The target is the LPS-assembly lipoprotein LptE from a Gammaproteobacteria bacterium.

Target sequence: MKQLILLASLLFISSCGFHLRGTQNLNAADFESIHIEVRNAPGEMRQLLEGGFREANVEVLTSSSDAEFSLLVSDERNSRRAVATTSNISVAEYEIVQQVSLQLVSNVRETLIPRVTISTERTYTFDDQSLESSSEEESLLREEMRRDLSEQVFRRVNASIRTYLGQVE

Starting minibinder: WLQQIRRMRRLVRRMRRMMLRALRRMFQRAQSSSSSQQQEQQMQRIVRANRLFLRIFRQIKQRLNELERRLRRLRRW

Computed backbone of the complex, before any changes:
């Protein structure tokens, strides 16, 4: 009882003098909790997402019933295609594409982000005489691309939640 | 001072969780009944209430974060 009254009093006081953030550019999230589900994607994607939200002081919960929002990240797909060839019709450059789908809903199942697919692309030079080196470069690029995708997911989730909570308004 | 801020953060988290569970239960009960326009309007009221409470808790979090930053800046020990 007294703790509820104290919290209510604090809220009234803060509404009088509270305005836009102007003191820092931290990636602090404007919400407290999220449930993350990852389907058809490597466990590294889950680790990157959970780490990013925890770093922003968001509690990652195992149950969607206790979370303010629920995020589904699914269907990570990888592809590679040749984009340049040598005079002997050998591949000289590859474009690699990595994509993933995401979907975000609220605690009461209101959609904030309908299912959308995002992607990132890279190119690298293929060397027929150093196949092991080219394979290692592709592996490193794909790891960077997964981090890039996880950052894009994080930014989209934060932006959508800010809009949902009326910060734009 | 910092310990009091941590106690307030724990209290706010507890209250938020209780509120989220209550709103989720109200939404599930409204959804499990026969669909009608009255029940849809009730579900929309629950959605708006959920959004309002989340805005209030965001403001509390932002105020607590600002207070903590000011206290840390003042400490030069």
């Amino acid at each position: 009882m007294k703790q509820l009254i104290l919290l209510a009093s604090l809220l009234f006081i803060s509404s009088c003098g509270f305005h836009l953030r102007g003191t820092q550019n931290l990636n602090a999230a404007d919400f407290e909790s999220i449930h993350i589900e990852v389907r058809n994607a490597p466990g590294e994607m889950r680790q990157l997402l959970e780490g990013g939200f925890r770093e922003a002081n968001v509690e990652v919960l195992t149950s969607s019933s206790d979370a303010e929002f629920s995020l589904l990240v699914s269907d990570e797909r990888n592809s590679r295609r040749a984009v340049a060839t040598t005079s002997n019709i050998s591949v000289a450059e590859y474009e690699i594409v990595q994509q993933v789908s995401l979907q975000l809903v609220s605690n009461v199942r209101e959609t904030l982000i309908p299912r959308v697919t995002i992607s990132t692309e890279r190119t690298y030079t293929f060397d027929d005489q150093s196949l092991e080196s080219s394979s290692e470069e592709e592996s490193l690029l794909r790891e960077e691309m997964r981090r890039d995708l996880s950052e894009q997911v994080f930014r989209r989730v934060n932006a959508s939640i800010r809009t949902y909570l009326g910060q734009v308004e | 001072w910092l310990q009091q801020i941590r106690r307030m953060r724990r209290l706010v988290r507890r209250m938020r969780r209780m509120m989220l569970r209550a709103l989720r239960r109200m939404f599930q009960r409204a959804q499990s009944s026969s669909s009608s326009q009255q029940q849809e309007q009730q579900m929309q009221r629950i959605v708006r209430a959920n959004r309002l409470f989340l805005r209030i808790f965001r403001q509390i979090k932002q105020r607590l974060n600002e207070l903590e930053r000011r206290l840390r800046r003042l400490r030069r020990w």

All structures here are computed, as is every verdict on whether a change strengthens, weakens or preserves binding; nothing is measured.

The first variant is L54→H/R69→S. On the binder's second helix, L54 rests against the target's E68, F69 and L165, while R69 has no lasting partner. Introduce the pair and what you get is a predicted decline in binding. H54 keeps those neighbours, adds target Y164 and hydrogen-bonds to N107; S69 stays free. A polar ring may suit this largely greasy patch poorly, though the substitutions are not tested separately.

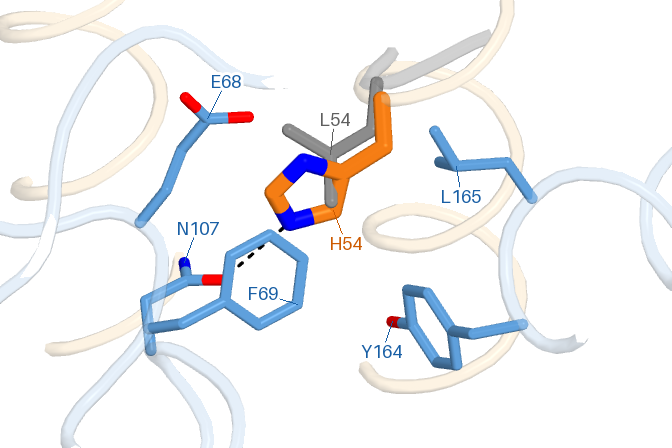
L54→H beside target E68, F69, N107, Y164 and L165, with the old side chain gray, the new one orange and the target blue. Dashes in these pictures mark polar contacts in a single prediction; the text follows the consensus of the predictions, so the two can differ.

Next comes L20→M/N50→H/Q59→R. On the first helix, L20 touches target E68 and N107, with a backbone hydrogen bond to the latter; on the second, N50 meets target V108 and Q59 is unengaged. As a result of these substitutions, predicted affinity increases, and the variant becomes the parent sequence. M20 loses the hydrogen bond but extends to target D66 and A67, H50 adds N107, and R59 finds no partner. Broader coverage of the target's loops is a plausible reason, but no single substitution can take the credit.

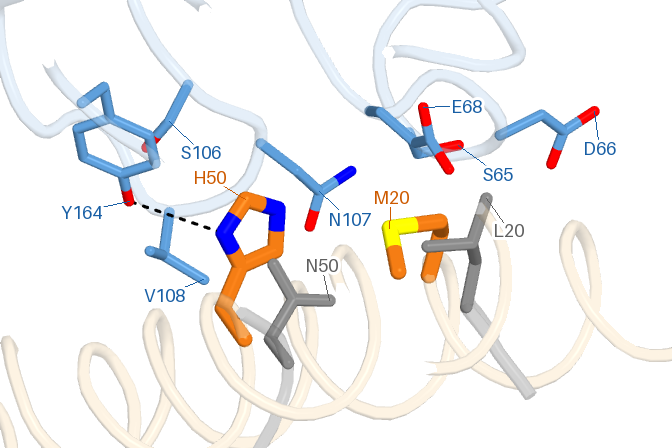
L20→M and N50→H with target S65, D66, E68, S106, N107, V108 and Y164.

In R17→M/L23→A/R63→L, the binder's R17 starts out salt-bridged to target E59 and lying against L61 and D66. L23 only grazes target N107 and V108, and R63 is free. In this variant, modelled recognition of the target is far poorer than in the parent sequence. M17 merely brushes D66, A23 remains marginal, and L63 picks up target L10 and S14. Losing a positive charge between acidic residues probably matters, even though the binder's R13 takes up E59.

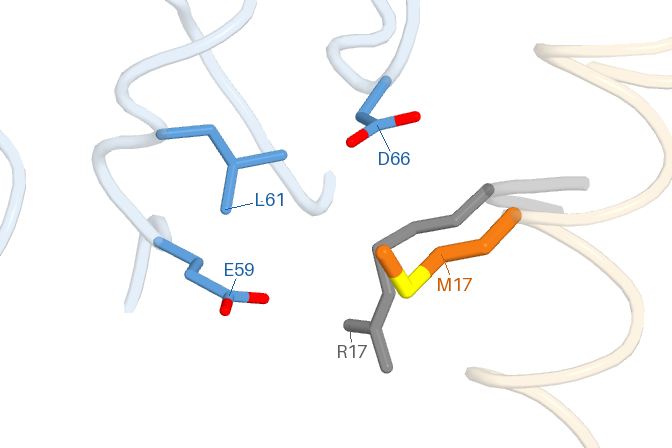
R17→M near target E59, L61 and D66.

R24→L/R58→Y alters both helices. R24 hydrogen-bonds to target S64 and the N107 backbone and touches S65, despite the like charge of target R109 nearby; R58 lies against target D30 and L165. Introduce these and expected binding drops steeply. The binder settles into a different position, L24 retains only nonpolar contact with S65 and N107, and Y58 hydrogen-bonds to D30. Leucine's side chain cannot donate hydrogen bonds, so an anchor has probably gone, although Y58 may contribute.

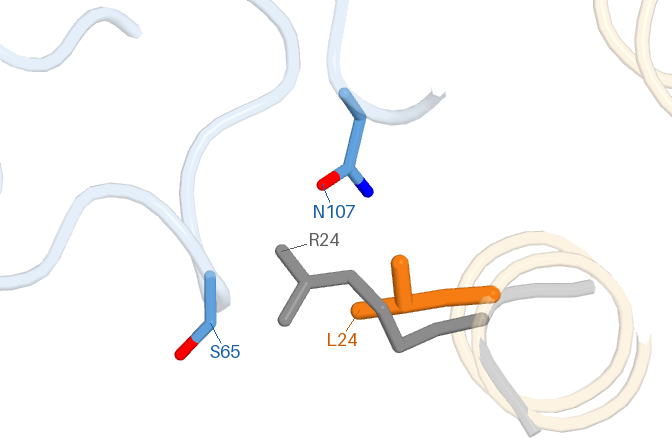
R24→L with target S65 and N107.

V47→R/K61→R falls on the second helix, where V47 touches target V108 and K61 forms a salt bridge with target E32. As a result of the pair, computed affinity rises, and both are carried forward. R47 hydrogen-bonds to the backbone of target V108 and R109 and reaches E110, while R61 keeps the bridge and adds a bond to the A29 backbone. Arginine's reach and multiple donors likely suit these exposed carbonyls.

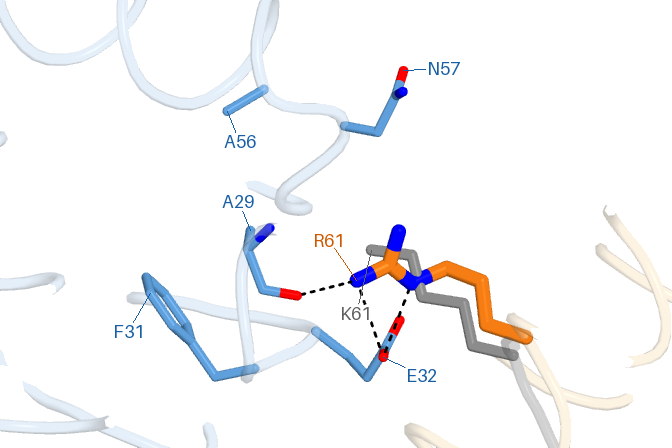
K61→R among target A29, F31, E32, A56 and N57.

L23→Y/H50→Y/L54→I starts from a marginal L23, an H50 that now bonds to the target's E68 backbone and touches N107 and V108, and an L54 set against target E68, F69, Y164 and L165. Here predicted recognition is much poorer than in the parent sequence. Y23 only skims V108, Y50 keeps the histidine's contacts and adds target S106, and I54 loses F69 and Y164. The binder's R16 also parts from target E59. The new shapes may seat the helices less well, but the blame cannot be apportioned.

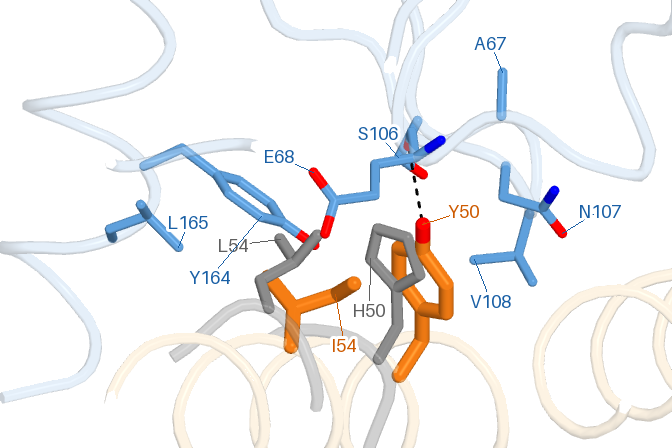
H50→Y and L54→I with target A67, E68, S106, N107, V108, Y164 and L165.

M20→L/F27→W/H50→P replaces the methionine spanning target D66 to E68 and N107, the phenylalanine against target V108 and R109, and the histidine bonded to target E68. Introduce all three and what you get is a large predicted loss of binding. The binder moves on the target: W27 gains a bond to the V108 backbone, but L20 gives up D66 and A67, and P50 retains only V108. Proline within a helix is the obvious suspect, since it interrupts backbone hydrogen bonding, though it is not tested alone.

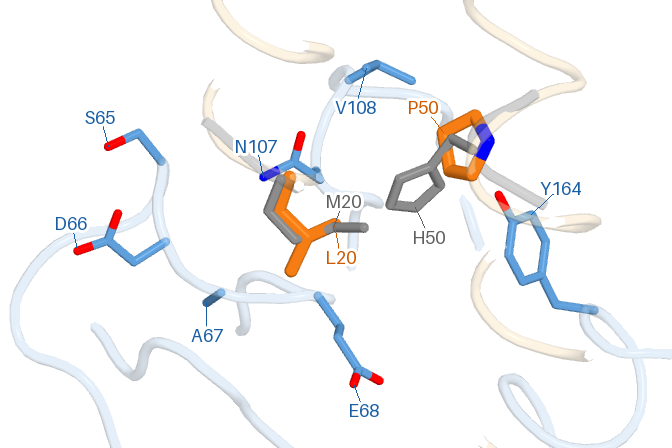
M20→L and H50→P with target S65, D66, A67, E68, N107, V108 and Y164.

R51→E/R61→E reverses two charges. R51 pairs with target E110 and touches Y164 and V168; R61 pairs with target E32 and bonds to the A29 backbone. With these substitutions, modelled affinity falls sharply. E51 holds only Y164, and E61 sits close to the like-charged E32. Lost salt bridges and added repulsion are the likely explanation.

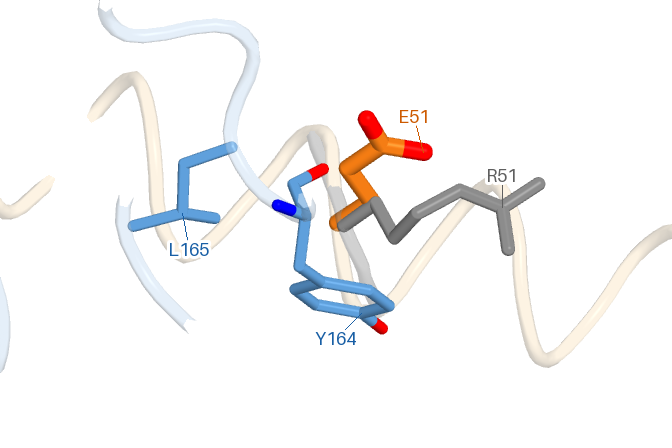
R51→E beside target Y164 and L165.

R63→M changes a second-helix residue with no persistent partner. In this variant, expected recognition is about equal to that of the parent sequence, which is retained. M63 is just as unengaged, presumably why the charge is dispensable.

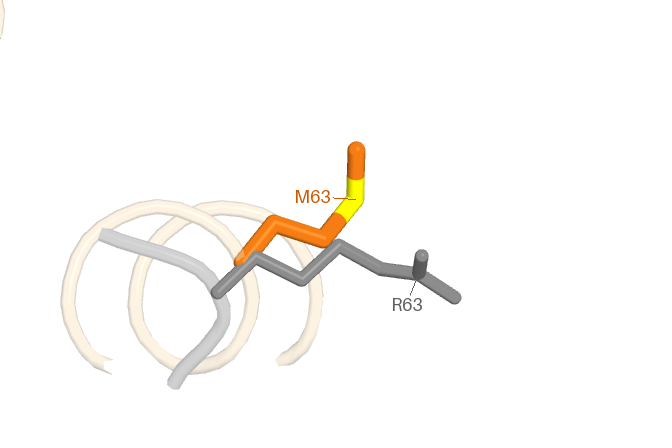
R63→M, with no target residue close enough to be drawn.

R16→Q replaces a first-helix arginine that lies against target E32 and E68 and forms salt bridges with E32 and E59. Introduce it and predicted binding declines severely. Q16 keeps the packing and hydrogen-bonds to E68, but the bridges vanish, and the binder's H50 and R61 lose their bonds to the E68 and A29 backbone. This acidic cluster appears to want a positive charge, and a new bridge from binder R13 to E32 does not seem to make up for it.

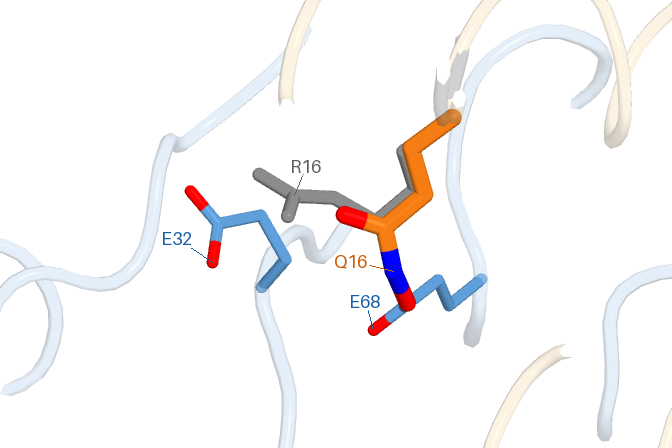
R16→Q with target E32 and E68.

L54→V shortens the side chain facing target E68, F69, Y164 and L165. As a result, computed affinity increases, and this becomes the parent sequence. V54 relinquishes Y164, while the binder's H50 now hydrogen-bonds to that tyrosine and touches F69. The smaller residue may make room for the histidine. Histidine and isoleucine at 54 are both bulkier than valine, which fits this reading, though each came with other substitutions.

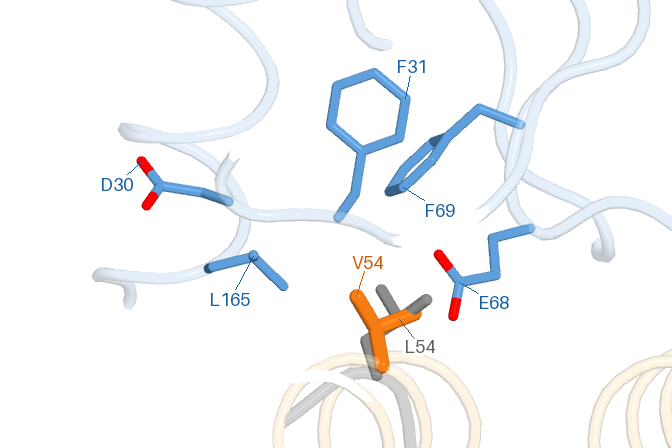
L54→V with target D30, F31, E68, F69 and L165.

R16→E revisits the arginine that bridges target E32 and E59. In this variant, predicted recognition is poorer than in the parent sequence. E16 loses both bridges and lies against the like-charged target E68, again suggesting a need for positive charge. The contacts do not explain why the penalty is milder than with glutamine, although the parent sequences differ.

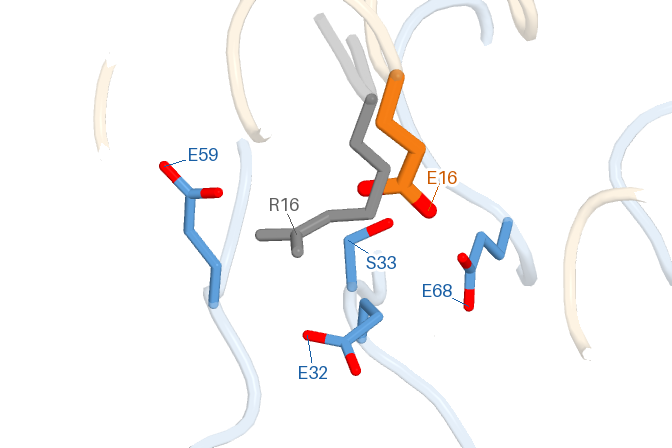
R16→E among target E32, S33, E59 and E68.

R13→I concerns a first-helix residue that only brushes target E59. Introduce it and what you get is no real shift in modelled binding, so the parent sequence stands. I13 is equally peripheral, suggesting that this arginine adds little while the binder's R16 and R17 are in place.

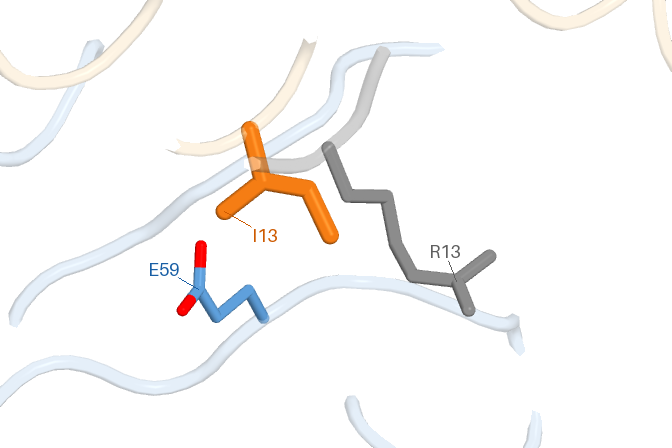
R13→I near target E59.

In M19→V/F53→Y/I56→M, the only original residue that engages the target is I56, which meets L11. With these substitutions, expected affinity holds, and they are not kept. None of the new side chains makes a lasting contact, so the L11 interaction looks expendable.

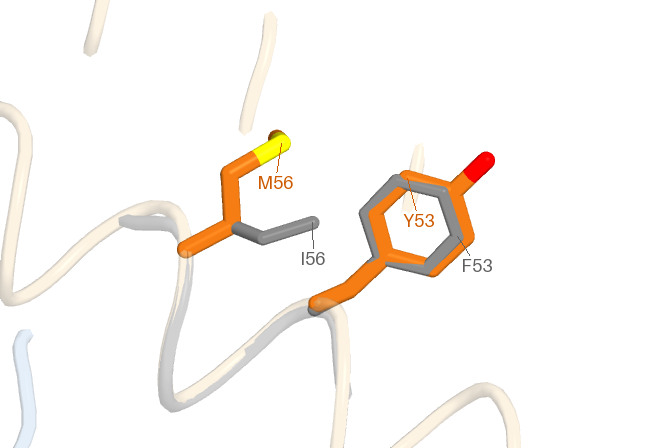
I56→M and F53→Y, with no target residue close enough to be drawn.

I56→M alone tests that same contact with target L11. Predicted recognition is about level with the parent sequence, which again stays. This time M56 does touch L11; the similar outcome with or without that contact suggests it contributes little.

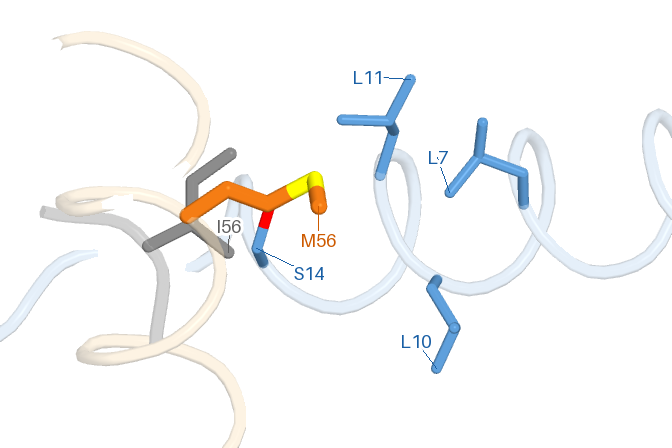
I56→M with target L7, L10, L11 and S14.

The best design overall carries L20→M/V47→R/N50→H/L54→V/Q59→R/K61→R. It is predicted to bind far better than the starting minibinder, with a confidently modelled interface.

Final sequence: WLQQIRRMRRLVRRMRRMMMRALRRMFQRAQSSSSSQQQEQQMQRIRRAHRLFVRIFRRIRQRLNELERRLRRLRRW

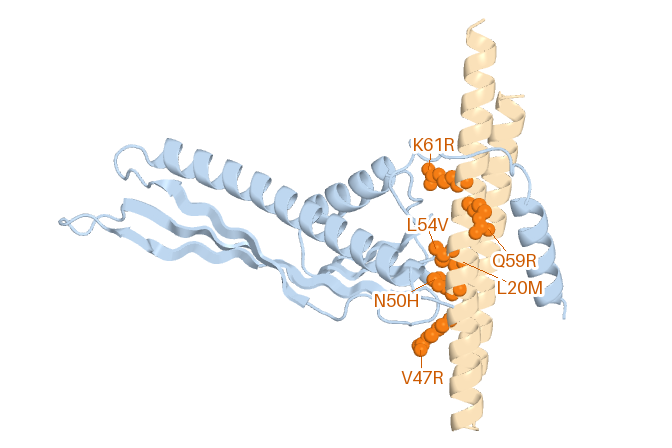
The final complex, with the target pale blue, the binder pale orange and the side chains that differ from the start as orange spheres.

Against LptE, the predictions favor positive side chains facing the acidic surface. The clearest case is binder R16, between target E32 and E59. Evidence from combined substitutions also supports R17 at target E59, R51 at E110 and R61 at E32, along with R24 and R47 as donors to the target backbone at S64 and N107 to R109. Between these polar anchors, the favored arrangement is a flexible methionine at binder position 20 along target D66 to E68, a histidine at 50 reaching the E68 backbone and Y164, and a small hydrophobic valine at 54 against F69 and L165. Binder positions 13, 19, 53, 56 and 63 tolerate the replacements described without a predicted gain. The predictions argue against neutralizing or reversing the interface arginines and, more tentatively, against bulkier residues at 50 and 54 or a proline in the second helix.